Swapping residues in an antibody Fv against a UPF0033 domain protein

The target was a UPF0033 domain-containing protein from unclassified Desulfobacteraceae.

Target sequence: MKRLEDAEKKSDRVLDLRGWSCPWCILKAKSLLLRMSKGQILEVLSTDPEAQINFPLILKKSKDRVIKVEQHKEYFHLFLLRG

Starting Fv, numbered sequentially along each chain: VH: EVQLVQSGAEVKKPGASVKVSCKASGYTFTLYAIYWVRQAPGQGLEWIGEIQTRRGKTNFNEKFKSRATLTVDTSTSTAYLELSSLRSEDTAVYYCARAGLPFYWGQGTLVTVSS VL: DIQMTQSPSSLSASVGDRVTITCKASQNINDYLAWFQQKPGKAPKGLIYSADILQSGVPSRFSGSGSGTDFTLTISSLQPEDFATYYCQQYESYPLTFGQGTKVEIK

This is the structural model for those sequences.
């Protein structure tokens, strides 16, 4: 990753879900979020275009939320706030 | 509320194909994948494959990849499993399921393959 | 492929007993494990995901624990409706795989 993307070290944890389909991606992300403290940020790497739609809608039922999405060449980053 | 309702039992001869339907209701169909599992009489559960319902991307158990086809019709919120070149060992109850928060399963479809 | 091995294959228990079922993965699956309950002639029902998170509507007598390769499902006080076969399933990697099942019978 480039130094600009390393400036996103504001994330407390990183989870690589490239190659996974939702909803498995959401189950894996939620598992890690539940072990994180309120206010911490989980950075998720994903290649599933459905994740940008599914994460906000499914997390809406909880206090966790998507706060940022960064598009890269072959994948993107979702930044999830532990609520 | 969330329901997955499957098509009725089928009796087939070896070499035929079967197509099982799974109609979903009570949730936004395109937010979740549908996966398929079978259970031979007196046996455990065996994963066949899954399909993302919005884009149709699939993942298969290699055992079934050459004979199984997974499709969806988002306008009717229905997923389909087609299994070709049936053999007697394909006799099983076939389930559709929605993985996620929470898991939901269809009632099962008995497919009997008899020579 | 990740093989999932359950123990015991079957057990007999009385109403009110504490029941423990184990599930072992052939390699590290972190906590990416679900538990299902299946009664005869019925579809499986989801109990637990992420090794220890109870699905909505599942009685609190069910609990899960473990990470890595060793996992347990516990029923703290067995009820008449709990006599069933229980399956674990991993979702760490494709293909998704199930344990062979543990049948819980009335003693």
């Amino acid at each position: 990753m480039k130094r600009l993307e390393d400036a996103e070290k504001k994330s407390d944890r990183v989870l690589d879900l490239r190659g996974w389909s939702c909803p498995w991606c959401i189950l894996k992300a939620k598992s890690l979020l539940l072990r994180m403290s309120k206010g911490q940020i989980l950075e998720v790497l994903s290649t599933d275009p459905e994740a940008q739609i599914n994460f906000p809608l499914i997390l809406k039922k909880s206090k966790d939320r998507v706060i940022k999405v960064e598009q890269h060449k072959e994948y993107f980053h979702l930044f999830l706030l532990r609520g | 509320e969330v329901q997955l309702v499957q098509s009725g039992a089928e009796v087939k001869k070896p070499g035929a194909s079967v197509k099982v339907s799974c109609k979903a209701s009570g949730y936004t169909f395109t937010l979740y994948a549908i996966y398929w599992v079978r259970q031979a009489p007196g046996q455990g559960l065996e994963w066949i494959g899954e399909i993302q319902t919005r884009r149709g991307k699939t993942n298969f158990n290699e055992k079934f990849k050459s004979r199984a086809t997974l499709t969806v019709d988002t306008s009717t919120s229905t997923a389909y499993l087609e299994l070709s070149s049936l053999r007697s060992e394909d006799t099983a109850v076939y389930y559709c399921a929605r993985a996620g928060l929470p898991f939901y399963w269809g009632q099962g479809t008995l497919v009997t393959v008899s020579s | 492929d990740i093989q999932m091995t359950q123990s015991p294959s079957s057990l007999s228990a009385s109403v009110g007993d504490r029941v423990t079922i184990t599930c072992k993965a052939s390699q590290n699956i972190n906590d990416y494990l679900a538990w299902f309950q299946q009664k005869p002639g019925k579809a499986p029902k989801g109990l637990i995901y992420s090794a220890d998170i109870l699905q909505s509507g599942v009685p609190s007598r069910f609990s899960g624990s473990g990470s890595g390769t060793d996992f347990t499902l516990t029923i703290s006080s067995l009820q008449p409706e709990d006599f069933a076969t229980y399956y674990c399933q991993q979702y760490e990697s494709y293909p998704l795989t199930f344990g062979q099942g543990t049948k819980v019978e009335i003693k």

Every structure and outcome here came from a computer prediction, and none was measured.

The first trial combined VH Y32V, VH A99P and VL S93D. In CDR-H1, Y32 had packed against target P23 and I58; in CDR-H3, A99 had met target P23 and W24; and in CDR-L3, S93 had grazed target W20. The design ranked better, and all three swaps were carried forward. V32 kept only P23, while the other two positions kept their partners. VH L31 shifted its packing from target N54 and L57 to E50 and I53, and VH A33 gained a backbone hydrogen bond with target C22. CDR-H1 may have settled into a closer fit, though no single swap could be credited.

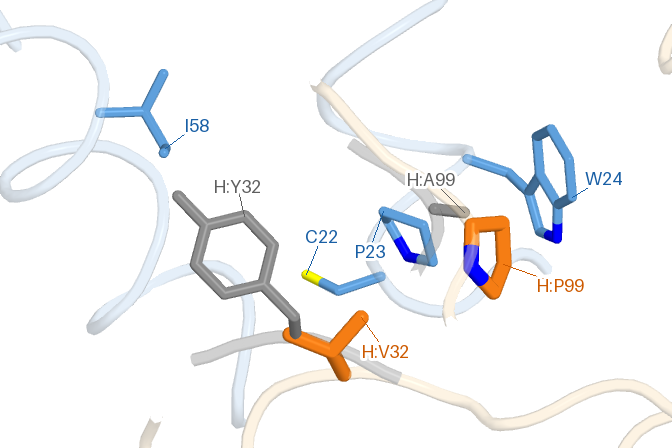
VH A99P and Y32V near target C22, P23, W24 and I58, with old side chains gray, new ones orange and target residues blue. Each close-up shows one of several predicted models, with close polar atoms joined by dashes; the discussion ignores those that don't recur across predictions.

Trial 2 made VL S50R in CDR-L2, where the serine had hydrogen-bonded to target S31. It ranked far worse. No reliable binding pose emerged, perhaps because a long, positive side chain fitted poorly near target K28 and R35.

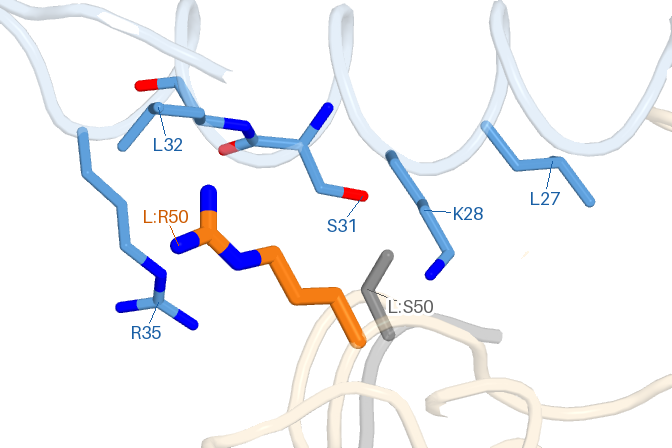
VL S50R near target L27, K28, S31 and R35.

Trial 3, VL Y94I, replaced a CDR-L3 tyrosine that lay against target W20. This ranked worse. Isoleucine still reached W20, but probably covered the flat tryptophan less well than an aromatic ring had.

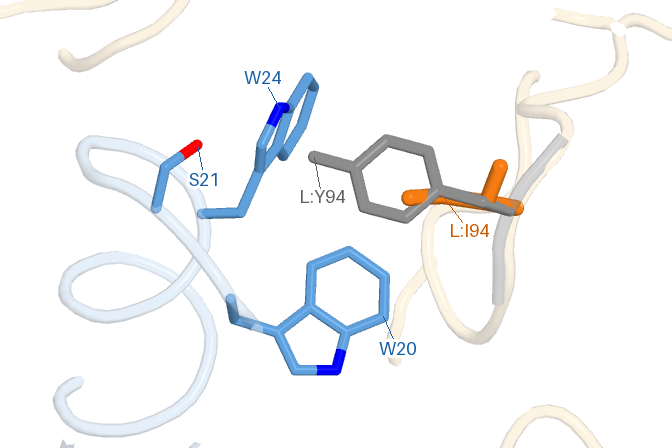
VL Y94I beside target W20, S21 and W24.

Trial 4 paired the same VL Y94I with VH L101M, at a CDR-H3 leucine that rested on target L27. The pair also ranked worse. Methionine touched both L27 and K30 of the target, but its extra reach did not make up for the swap at VL 94.

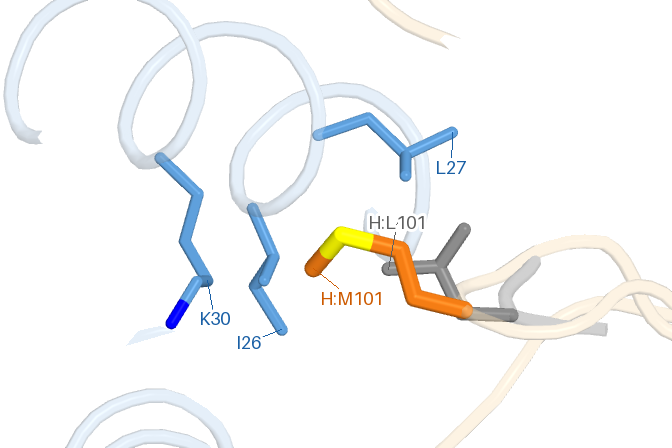
VH L101M near target I26, L27 and K30.

In trial 5, VL E92Q accompanied VL Y94T, changing a residue whose backbone hydrogen-bonded to target K28 and the tyrosine on target W20. The result ranked worse than the best design so far. Both contacts survived, as expected for a bond made through the backbone of position 92. Threonine's small surface was a plausible cause, though the lost negative charge could also have mattered.

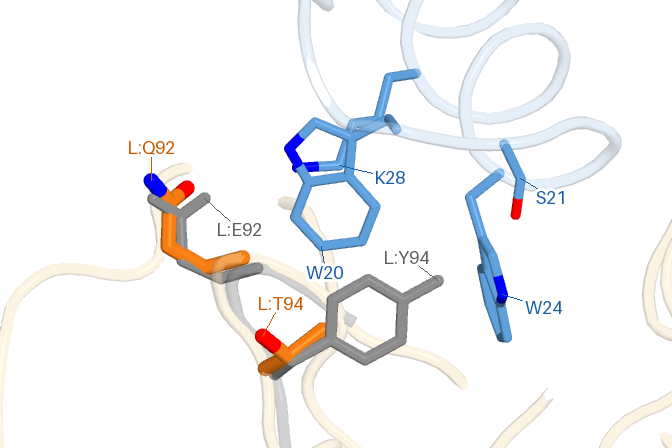
VL Y94T and E92Q with target W20, S21, W24 and K28.

Trial 6 tested VL Y94D alone, again at the contact with target W20. The design ranked far worse, and the complex could not be modelled with confidence. A small, charged group was probably a poor partner for the largely nonpolar tryptophan.

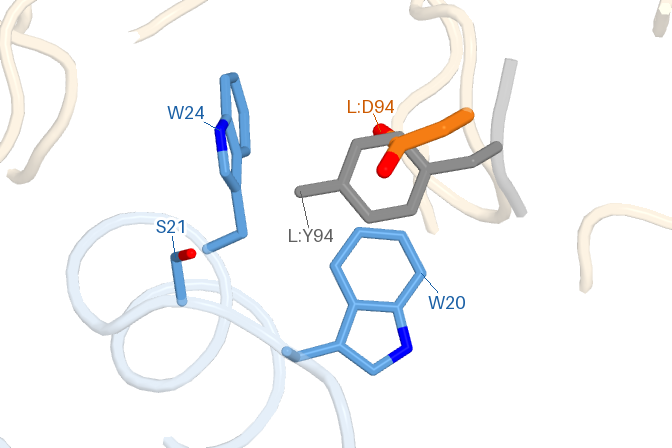
VL Y94D beside target W20, S21 and W24.

Trial 7 joined VH R54Q in CDR-H2 to VL I53F in CDR-L2. The arginine had formed a salt bridge with target E50, and the isoleucine had touched target L34. The ranking stayed about the same, so neither swap was kept. Glutamine lay against E50 without the bridge, and phenylalanine still met L34. Both positions seemed tolerant, unless a gain at one hid a loss at the other.

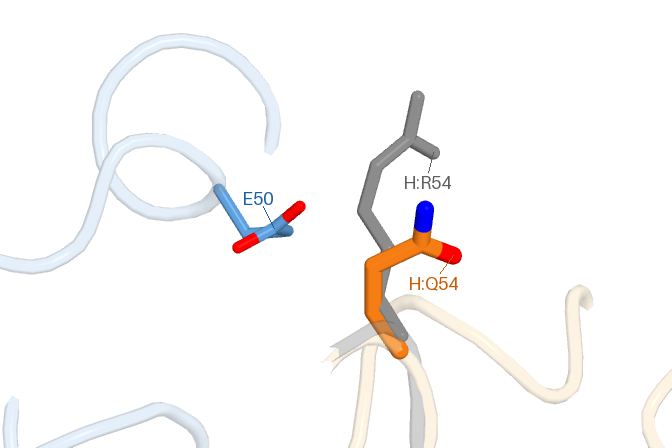
VH R54Q next to target E50.

Trial 8 brought together VH A33D, at the backbone bond to target C22, and VL Y94F, at the ring on target W20. It ranked far worse. Yet D33 kept that bond, added another to target S21 and touched P23, while F94 stayed on W20. Burying a charge may have cost more than the new contacts returned, but the missing tyrosine hydroxyl could not be ruled out.

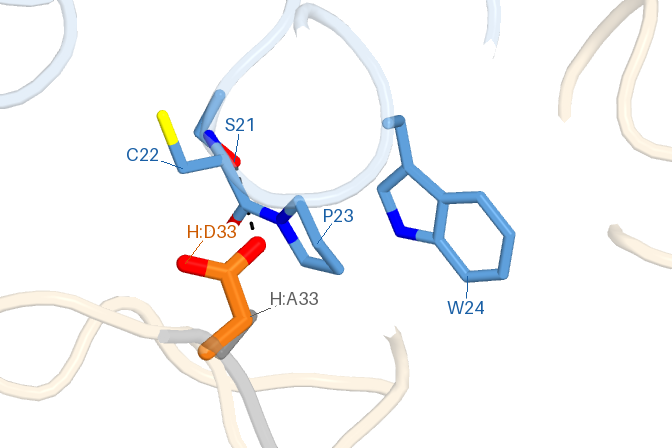
VH A33D among target S21, C22, P23 and W24.

Trial 9 was VH G100S, at a CDR-H3 glycine that only brushed target P23 and L27. This small swap ranked far worse. Serine made no consistent contact, and VH L31 lost target I53. The loop may have needed a backbone shape that glycine adopts easily, or lacked room for a side chain.

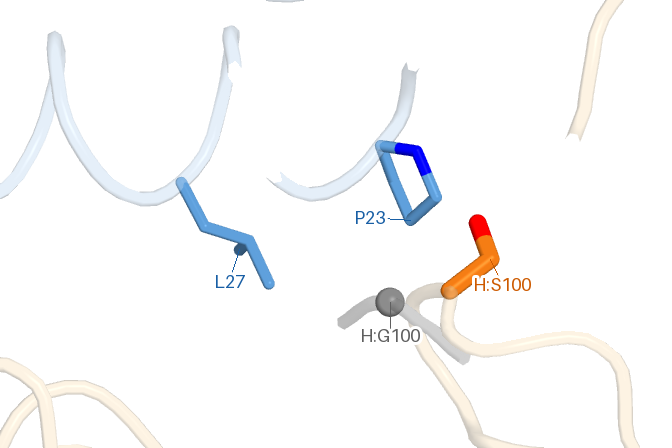
VH G100S near target P23 and L27.

Trial 10 combined VH E50L in CDR-H2 with VH L101V. The glutamate had hydrogen-bonded to target W24, and the leucine had packed on target L27. Together they ranked far worse. Both new side chains hardly reached the target, although VL E92 gained a salt bridge with target K28. Leucine cannot accept a hydrogen bond from the tryptophan's ring NH, a likely cost that could not be separated from the shortening at VH 101.

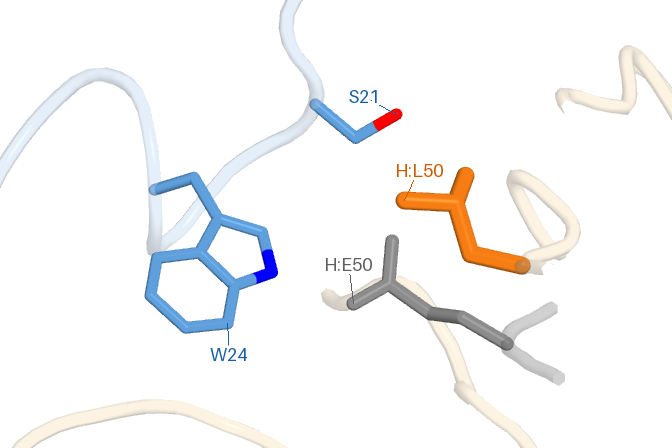
VH E50L beside target S21 and W24.

Trial 11 made VH P102T, at a CDR-H3 position with no lasting target contact, and VL Y49H, at a framework tyrosine against target L27. This design ranked better and became the best design so far. Histidine still met L27 and threonine stayed off the target, so the contacts did not explain the gain. A smaller ring or a freer loop might have helped.

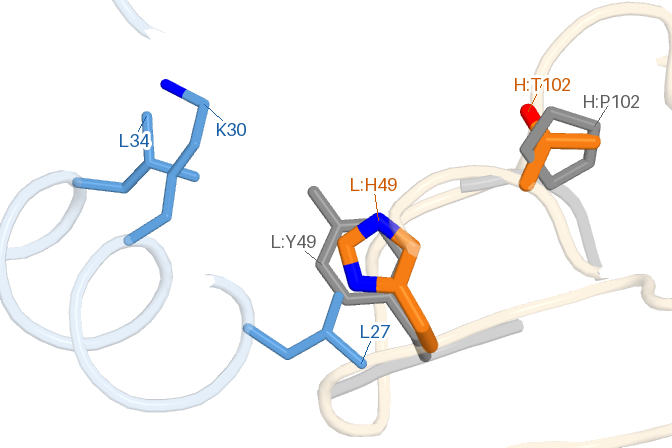
VL Y49H and VH P102T near target L27, K30 and L34.

Trial 12 made three swaps: VH R54T, VL Y32M and VL Y91S. R54 had paired with target E50, and Y32 in CDR-L1 had lain against target K28. Y91 in CDR-L3 had packed on target W24, L27 and K28, with a backbone bond to K28. The variant ranked far worse. It had no dependable pose, and since R54 had seemed replaceable in trial 7, losing the two rings was the likelier cause.

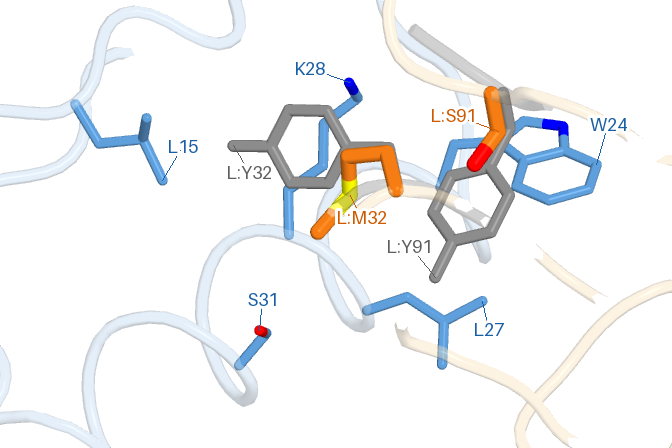
VL Y91S and Y32M near target W24, L27, K28 and S31.

Trial 13 changed two partners of target K28 through VL Y32R and VL E92Q, the first a packing contact and the second a backbone bond. This too ranked far worse, leaving the position of the Fv uncertain. Adding a positive charge and removing a negative one beside a lysine probably made the site repulsive.

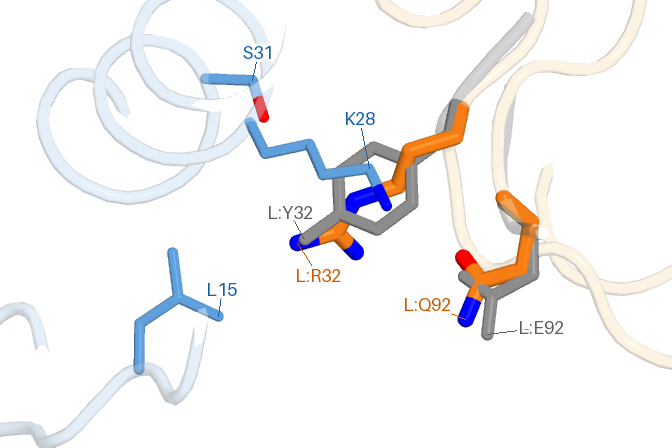
VL Y32R and E92Q, overlaid on the earlier design's pose, with target L15, K28 and S31.

Trial 14 combined VH Q52Y with VL Y94M. The CDR-H2 glutamine had touched target S21 and hydrogen-bonded to target E50, while Y94 had covered target W20. The combination ranked worse. The S21 and W20 contacts remained and VL D52 gained a salt bridge with target R35, but the E50 bond disappeared, VH L101 left target L27 and VL L96 left W20. Either swap could have loosened the fit.

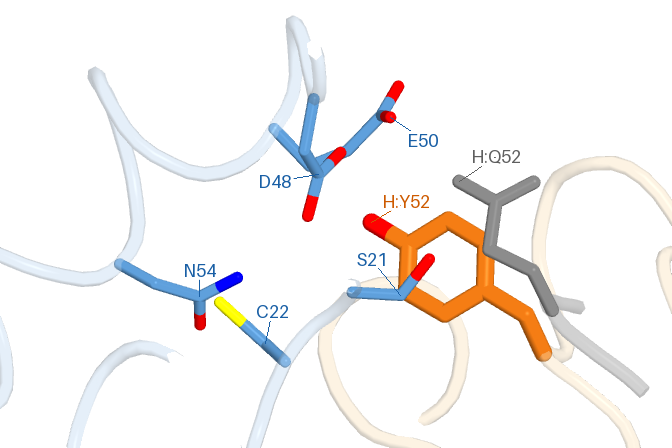
VH Q52Y near target S21, D48, E50 and N54.

Trial 15 introduced VH A33V alone, at the residue bonded through its backbone to target C22. It ranked better, and the valine was retained. The bond held, and neighboring VH V32 now packed on C22, although VH L101 lost target L27. A slightly larger, uncharged side chain may have steadied CDR-H1 against the target loop.

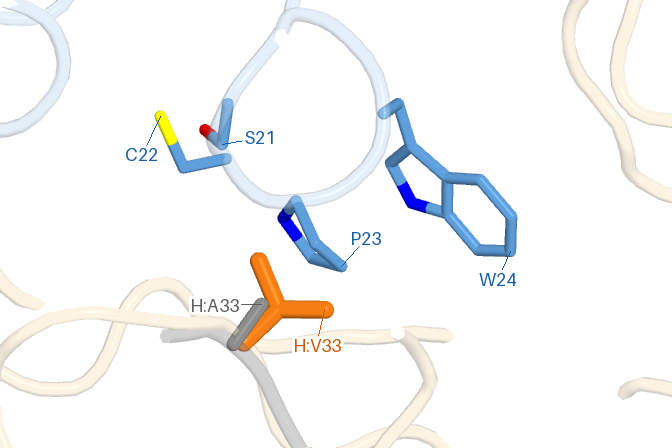
VH A33V among target S21, C22, P23 and W24.

Trial 16 comprised VH P99L, VL Y32D and VL D93S. The proline had sat on target P23 and W24, the tyrosine on K28, and the aspartate had skimmed W20. The ranking was far worse. Those contacts persisted, and VL D32 and E92 both formed salt bridges with target K28. However, VH L31 lost target I53 and its backbone bond to N54, and VH V32 lost C22. The bulkier leucine may have displaced CDR-H1, though the missing VL ring could also have contributed.

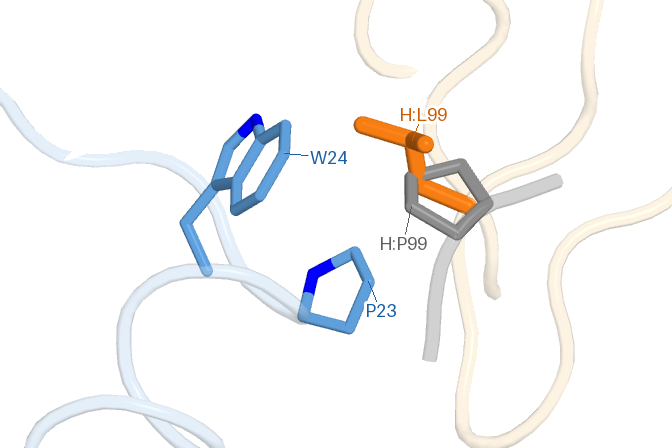
VH P99L against target P23 and W24.

Trial 17 paired VH L31N with VH P99I. L31 had packed on target E50 and I53 and bonded through its backbone to N54, while P99 had touched target P23 and W24. Against the best design so far, it ranked far worse. N31 hydrogen-bonded to N54 but lost I53, and I99 lost P23. VH V32 came away from target C22 and P23, and VH V33 lost its bond to C22. Disruption of CDR-H1 by either swap seemed the likely reason.

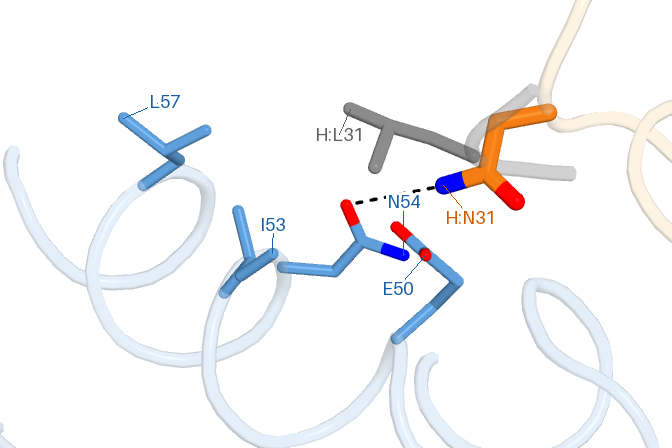
VH L31N near target E50, I53, N54 and L57.

The best design overall came from trial 15, carrying VH Y32V, A33V, A99P and P102T with VL Y49H and S93D. It ranked far better than the start, and its interface was predicted with confidence.

Final sequences: VH: EVQLVQSGAEVKKPGASVKVSCKASGYTFTLVVIYWVRQAPGQGLEWIGEIQTRRGKTNFNEKFKSRATLTVDTSTSTAYLELSSLRSEDTAVYYCARPGLTFYWGQGTLVTVSS VL: DIQMTQSPSSLSASVGDRVTITCKASQNINDYLAWFQQKPGKAPKGLIHSADILQSGVPSRFSGSGSGTDFTLTISSLQPEDFATYYCQQYEDYPLTFGQGTKVEIK

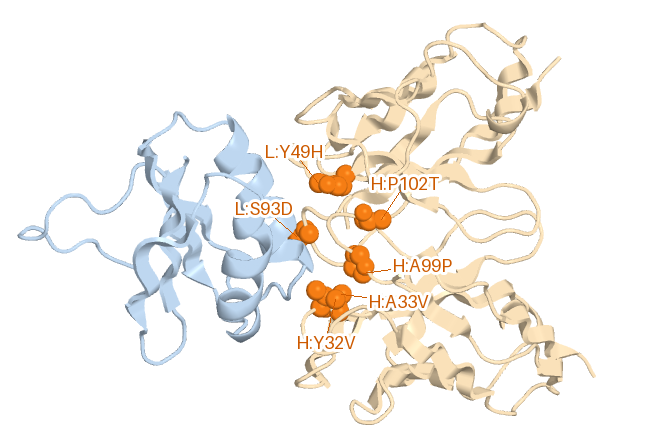
The final complex, with the target pale blue, the binder pale orange and side chains that differ from the start as orange spheres.

The predictions favored a binder that surrounded target W24, with VH Y35, P99 and F103 and VL Y91 and L96 packing on it and VH E50 accepting its hydrogen bond. Around target C22 and P23 they favored compact, nonpolar residues, valine at VH 32 and 33 and proline at 99, with glycine kept at 100 and leucine at 31 against target I53. Tyrosine fared best at VL 94, on target W20, and at VL 32 and 91, on K28. Histidine at VL 49 suited target L27, while VL D31 and VH R55 supplied complementary charges for target R35 and E50.

The predictions argued against arginine at VL 50 and against nonaromatic residues, especially aspartate, at VL 94. On weaker evidence from combined swaps, they also disfavored positive charge near target K28, aspartate at VH 33 and bulkier side chains at VH 99. New salt bridges did not rescue designs that lost packing elsewhere.